Side-chain substitutions in a nanobody against a putative endonuclease

The target is a putative endonuclease from Myxococcota, possibly a single domain of it. The site combines strands, helices and loops, and the binder is a 123-residue nanobody.

Target sequence: MPERRYTVYLLRCADGSLYAGITDDLARRLATHNAGKGAKYTRARLPVEVAWKRGQQLPRHARQLEYALKALRRADKERLVAGDLALWRRLRRLAVTPL

Starting nanobody: EVQLVESGGGLVQAGGSLRLSCAASGFTVSYYPMGWYRQAPGKQRVVVASIKNDGSTYYSNSVKGRFTISRDNAKNTVYLQMNSLKPEDTAVYYCAKLIVLGNDYELEYLHYWGQGTQVTVSS

Numbering runs sequentially along each chain rather than by an antibody scheme. Every structure and binding outcome here comes from computation, with no experimental measurement.

At the start, the nanobody's first binding loop, CDR1, lies against target Arg12, Glu49 and Ala51. CDR2 meets the helix bearing target Glu78 and Ala82, while CDR3 follows the strand around target Trp52 and reaches Arg89 and Arg92. Each round modifies the current lead, meaning the best design so far.

1. Tyr32→Trp + Leu101→Val. Binder Tyr32 hydrogen-bonds to target Glu49 and rests against it and Ala51, while Leu101 touches target Lys53. Predicted affinity increases, and the variant becomes the current lead. Trp32 spreads across target Arg12, Glu49, Val50 and Ala51; Val101 keeps the Lys53 contact and adds a backbone hydrogen bond to target Arg54. Binder Lys97 also gains a salt bridge with Glu49. The broader ring may cover the strands better, although neither substitution is tested alone.

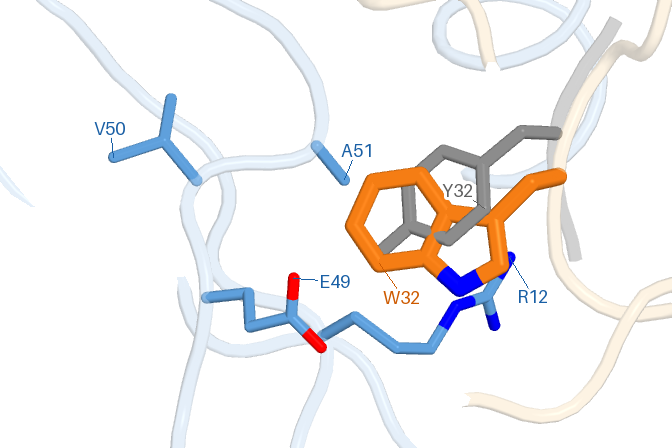
Tyr32→Trp beside target Arg12, Glu49, Val50 and Ala51, with the old side chain gray, the new one orange and target residues blue. The close-ups each come from a single predicted structure, whose polar contacts are dashed; the discussion ignores those that don't recur across predictions.

2. Tyr31→Glu + Asn103→Asp. Binder Tyr31 lies against target Arg12 and Gly16, with a backbone hydrogen bond to the former; Asn103 has one to target Arg54. Predicted binding is greatly reduced, and the variant cannot be placed reliably. Lost aromatic packing is a possible cause, and adding acids near arginines evidently guarantees no benefit.

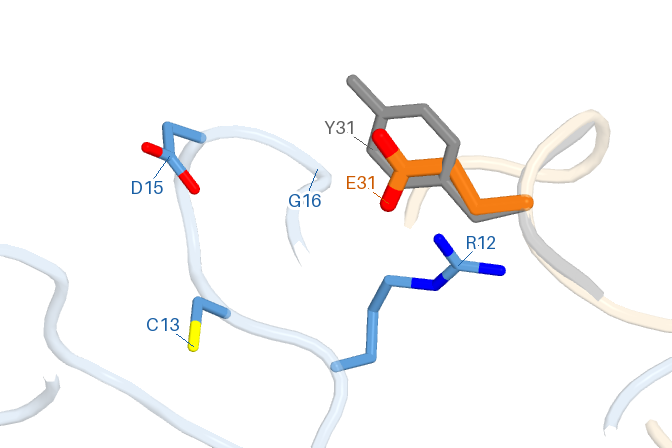
Tyr31→Glu with target Arg12, Cys13, Asp15 and Gly16.

3. Val100→Ile + Tyr109→Arg. Binder Val100 sits against target Trp52 and pairs its backbone with that of Lys53, whereas Tyr109 only grazes target Ala82 and Gly83. Predicted affinity decreases sharply. No dependable complex emerges, so extra bulk beside the strand and the new positive charge both remain suspects.

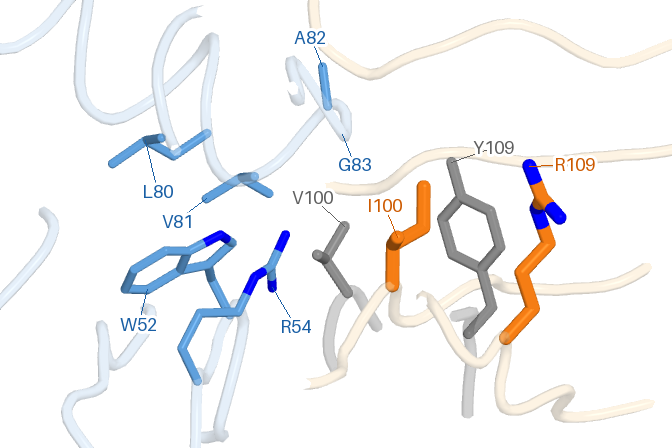
Val100→Ile + Tyr109→Arg with target Trp52, Arg54, Ala82 and Gly83.

4. Lys97→Asn + Val100→Tyr. Binder Lys97 supplies the salt bridge to target Glu49, and Val100 the contacts with target Trp52 and Lys53. The result is a large decrease in predicted affinity, with the binder's position uncertain. Asparagine cannot preserve the charge pair, and tyrosine may suit valine's place poorly.

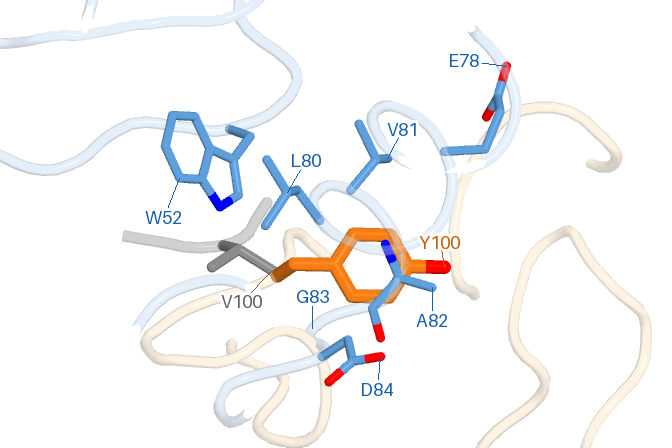
Val100→Tyr with target Trp52, Leu80, Val81 and Gly83.

5. Val101→Trp + Tyr105→Arg. Binder Val101 contacts target Lys53 and Arg54, while Tyr105 brushes target Arg54, Leu85 and Arg89. Predicted binding is reduced. The nanobody docks differently, with Trp101 just reaching target Leu94 and Arg105 finding no stable partner. A bulky ring may disturb the fit along the strand, though the arginine could also contribute.

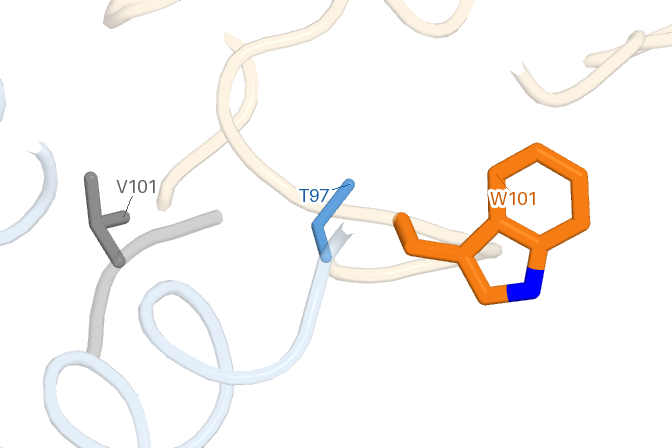
Val101→Trp with target Thr97.

6. Ile99→Arg + Gly102→Asn. Binder Ile99 covers target Val50 and Ala51, and Gly102 skims target Lys53, Arg54 and Gly55. Predicted affinity decreases steeply, leaving no trustworthy arrangement to inspect. Plausible costs are a charge on a nonpolar patch and the loss of glycine's backbone freedom.

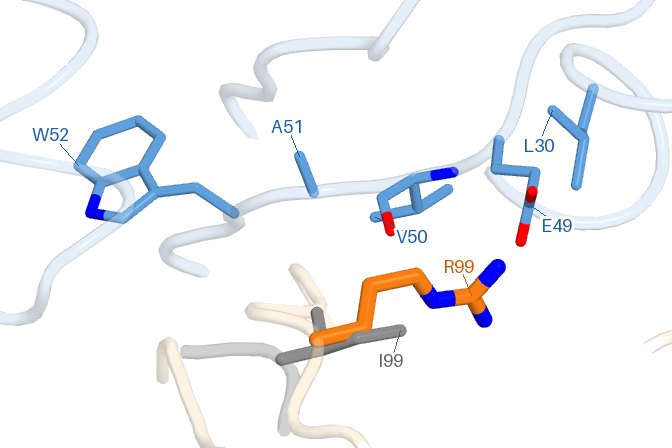
Ile99→Arg with target Glu49, Val50, Ala51 and Trp52.

7. Ile99→Trp + Asp104→Ile. Binder Ile99 rests on target Val50 and Ala51. Asp104 forms a salt bridge with target Arg92, a hydrogen bond to Gln57 and a backbone hydrogen bond to Trp88. Predicted binding is strongly reduced, and the docking is unresolved. Tryptophan may be too large for the patch despite being hydrophobic, but its effect cannot be separated from that of Ile104.

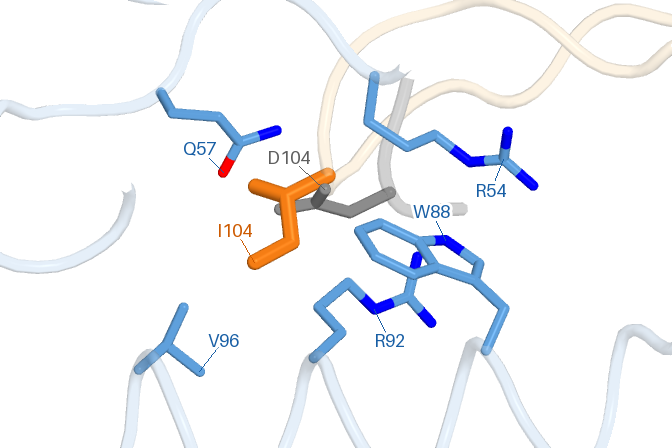
Asp104→Ile with target Arg54, Gln57, Trp88 and Arg92.

8. Pro33→Phe + Asp104→Thr. Binder Pro33 touches target Val81, and Asp104 engages target Gln57, Trp88 and Arg92. Predicted affinity decreases. Thr104 retains all three partners but lacks the salt bridge. Phe33 makes no lasting contact, and binder Asn53 loses its hydrogen bond to the target Ala82 backbone as binder Lys52 gains one. Replacing the compact, rigid proline may unsettle this side of the interface, although the lost charge could matter too.

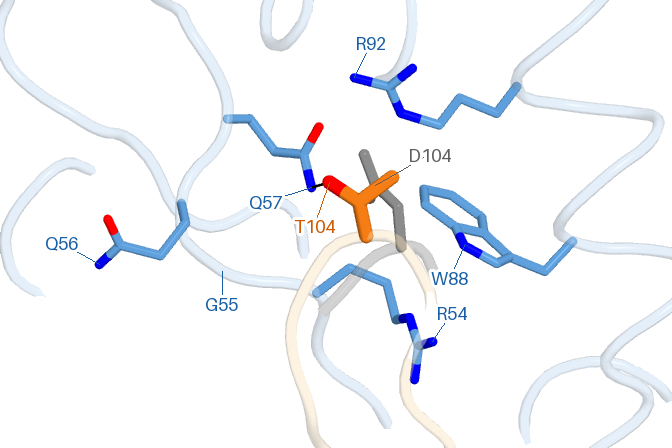
Asp104→Thr with target Gln56, Gln57, Trp88 and Arg92.

9. Asn53→Val + Val100→Leu. Binder Asn53 hydrogen-bonds to the side chain of target Glu78 and the backbones of Glu78 and Ala82; Val100 adjoins target Trp52 and Lys53. Predicted binding is much reduced, with no credible placement. Valine's side chain cannot supply the amide's hydrogen bonds, and leucine changes both size and branching at position 100, so either could be responsible.

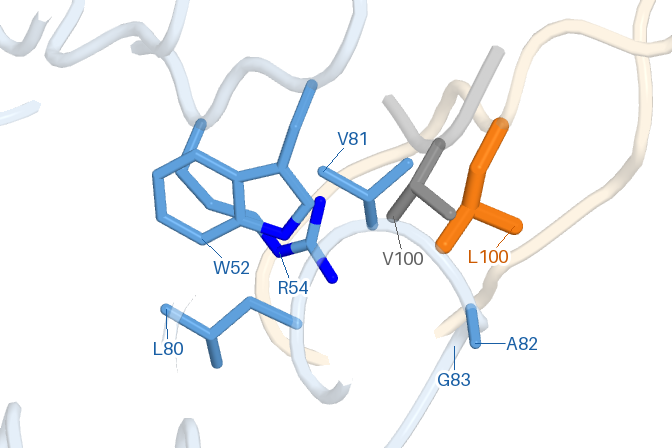
Val100→Leu with target Trp52, Arg54, Leu80 and Gly83.

10. Trp32→Asp + Tyr105→Asp. Binder Trp32 spans target Arg12, Glu49, Val50 and Ala51, while Tyr105 lies loosely by target Arg54, Leu85 and Arg89. A large decrease in predicted affinity follows, and the complex is poorly defined. Aspartate at position 32 removes a broad packing surface and would put negative charge near Glu49, both plausible penalties.

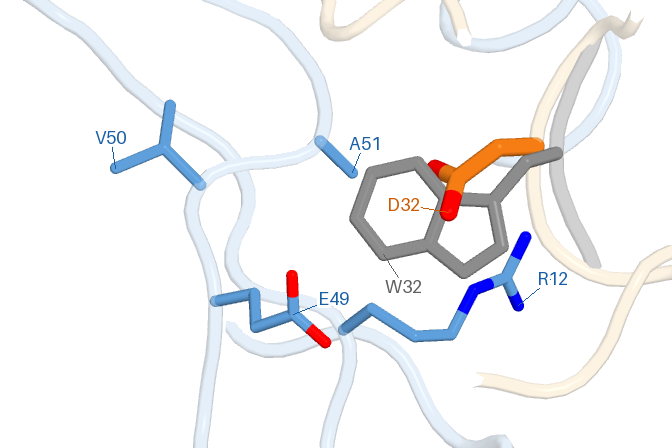
Trp32→Asp with target Arg12, Glu49, Val50 and Ala51.

11. Tyr105→Asp. The binder's tyrosine makes only glancing contact with target Arg54, Leu85 and Arg89. Predicted binding is improved, and the substitution joins the current lead. Asp105 forms a salt bridge with target Arg92 and a backbone hydrogen bond to Arg89, suggesting that a small acid suits this basic helix better than a loosely held ring. The comparison also points to Trp32→Asp as the source of the loss in round 10.

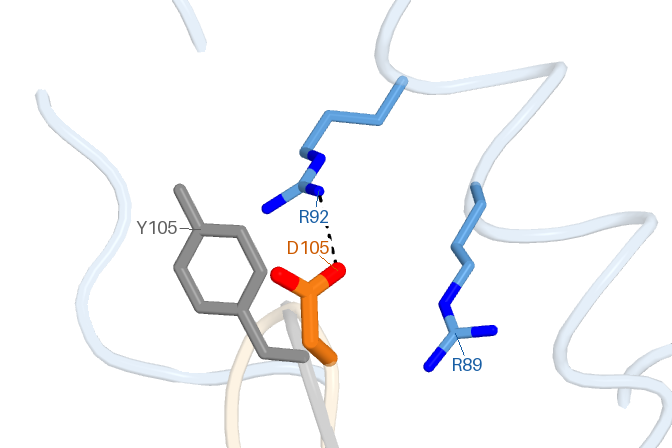
Tyr105→Asp with target Arg89 and Arg92.

12. Val100→Tyr + Asp104→Thr. Binder Val100 still meets target Trp52 and Lys53, and Asp104 meets target Gln57, Trp88 and Arg92. Predicted affinity decreases greatly. Tyr100 keeps valine's contacts and adds target Gly83, but Thr104 merely grazes target Arg54 and Trp88, and binder Asn103 loses its backbone hydrogen bond to Arg54. Because Thr104 stays engaged in round 8, the larger residue at 100 may be shifting the loop, though the two variants also differ elsewhere.

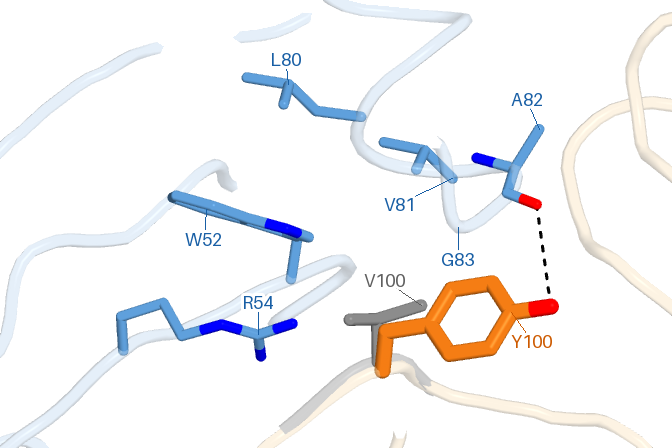
Val100→Tyr with target Trp52, Arg54, Ala82 and Gly83.

13. Lys97→His. Binder Lys97 pairs with target Glu49. Predicted binding is severely reduced by this single substitution, and no reliable complex is obtained. Histidine is shorter and mostly uncharged at neutral pH. Together with the asparagine in round 4, it suggests that this position needs lysine's reach and positive charge.

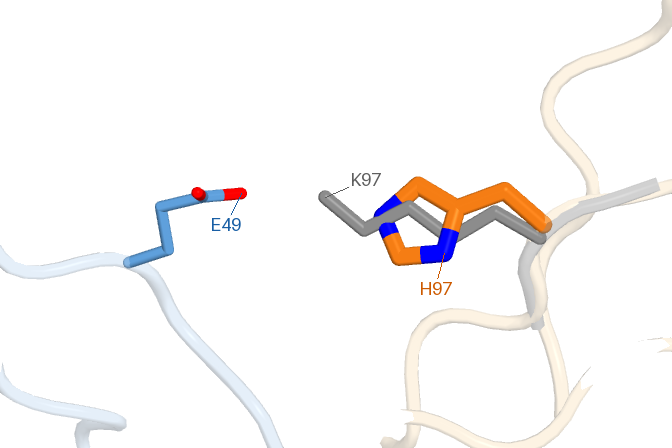
Lys97→His with target Glu49.

14. Glu106→Ile. Binder Glu106 makes a backbone hydrogen bond to target Arg54. Predicted binding is essentially unchanged, so the current lead keeps glutamate. Ile106 lightly touches target Arg54 and Leu85. Some hydrogen bonds from the loop disappear, while binder Asn103 and Asp105 gain packing against target Gly55 and Arg89 respectively, perhaps offsetting the loss.

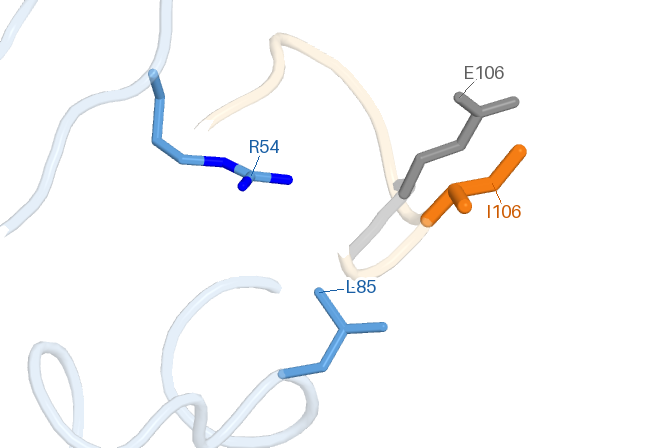
Glu106→Ile with target Arg54 and Leu85.

15. Asn53→Thr + Glu106→Gly. Binder Asn53 hydrogen-bonds to target Glu78 and nestles against Val81 and Ala82; Glu106 has its backbone bond to target Arg54. Predicted affinity decreases. Gly106 preserves that bond, whereas Thr53 makes only faint contact with target Arg12, Glu78, Val81 and Ala82. Loss of the amide's hydrogen bonds is the likelier cause, consistent with round 9, although glycine may also loosen CDR3.

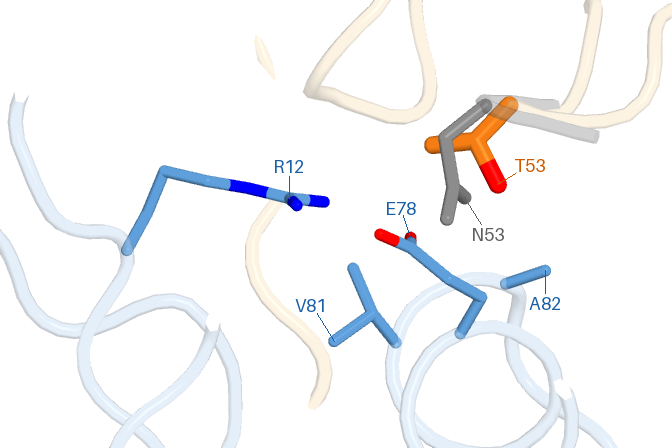
Asn53→Thr with target Arg12, Glu78, Val81 and Ala82.

16. Asp54→Thr + Asp104→Ala. Binder Asp54 has no persistent target contact, while Asp104 bonds with target Gln57, Trp88 and Arg92. Predicted affinity increases, and both substitutions are kept. Thr54 settles against target Glu78, and Ala104 retains only the backbone hydrogen bond to Trp88. Removing an acid near Glu78 may relieve repulsion, and binder Asp105, still paired with Arg92, may make a neighbouring acid unnecessary. The share due to each substitution is unknown.

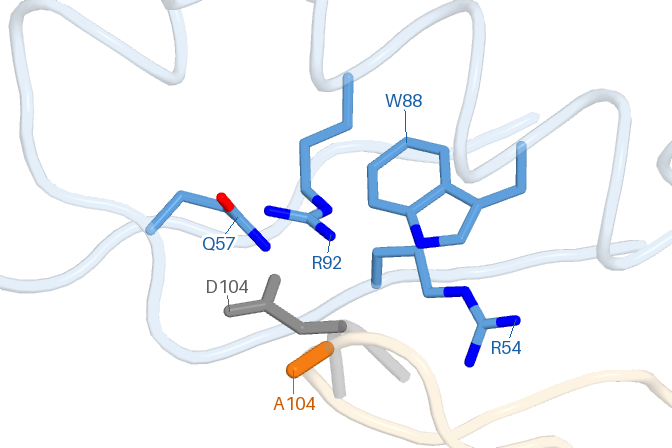
Asp104→Ala with target Arg54, Gln57, Trp88 and Arg92.

The best design overall is that of round 16, which carries Tyr32→Trp + Asp54→Thr + Leu101→Val + Asp104→Ala + Tyr105→Asp. Its predicted binding is greatly improved over the start, and its interface is modelled with confidence.

Final nanobody: EVQLVESGGGLVQAGGSLRLSCAASGFTVSYWPMGWYRQAPGKQRVVVASIKNTGSTYYSNSVKGRFTISRDNAKNTVYLQMNSLKPEDTAVYYCAKLIVVGNADELEYLHYWGQGTQVTVSS

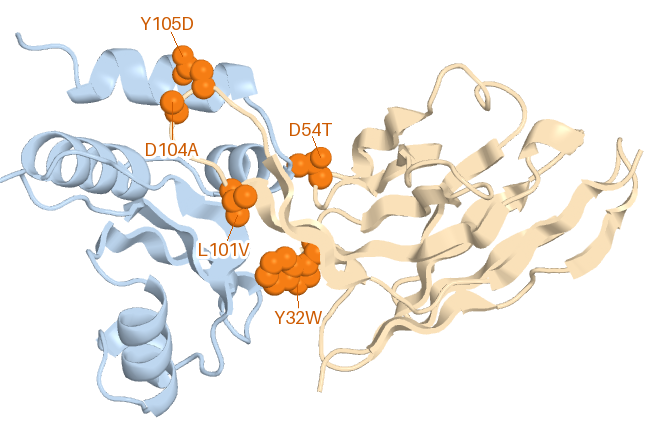
The whole final complex, with the target pale blue, the binder pale orange and side chains that differ from the start as orange spheres.

Along the target's strands, the predictions favor aromatic residues at binder positions 31 and 32, with tryptophan at 32 covering target Arg12 and Glu49 through Ala51, and a lysine at 97 to pair with Glu49. Compact aliphatic residues at binder positions 99 to 101 suit the stretch from target Ala51 to Arg54. Every variant that enlarges Val100 has much lower predicted affinity, although each carries a second substitution.

Against the helices, the predictions favor binder Pro33 beside target Val81, an asparagine at 53 to hydrogen-bond with target Glu78 and Ala82, and an aspartate at 105 facing target Arg92. With that acid present, small neutral residues at binder positions 54 and 104 are favored as a pair, and position 106 tolerates isoleucine. The substitutions to avoid, on the same computed evidence, are those that put acids in place of the CDR1 aromatics, remove the charge at 97 or the amide at 53, or add bulk where CDR3 runs along the target's strand.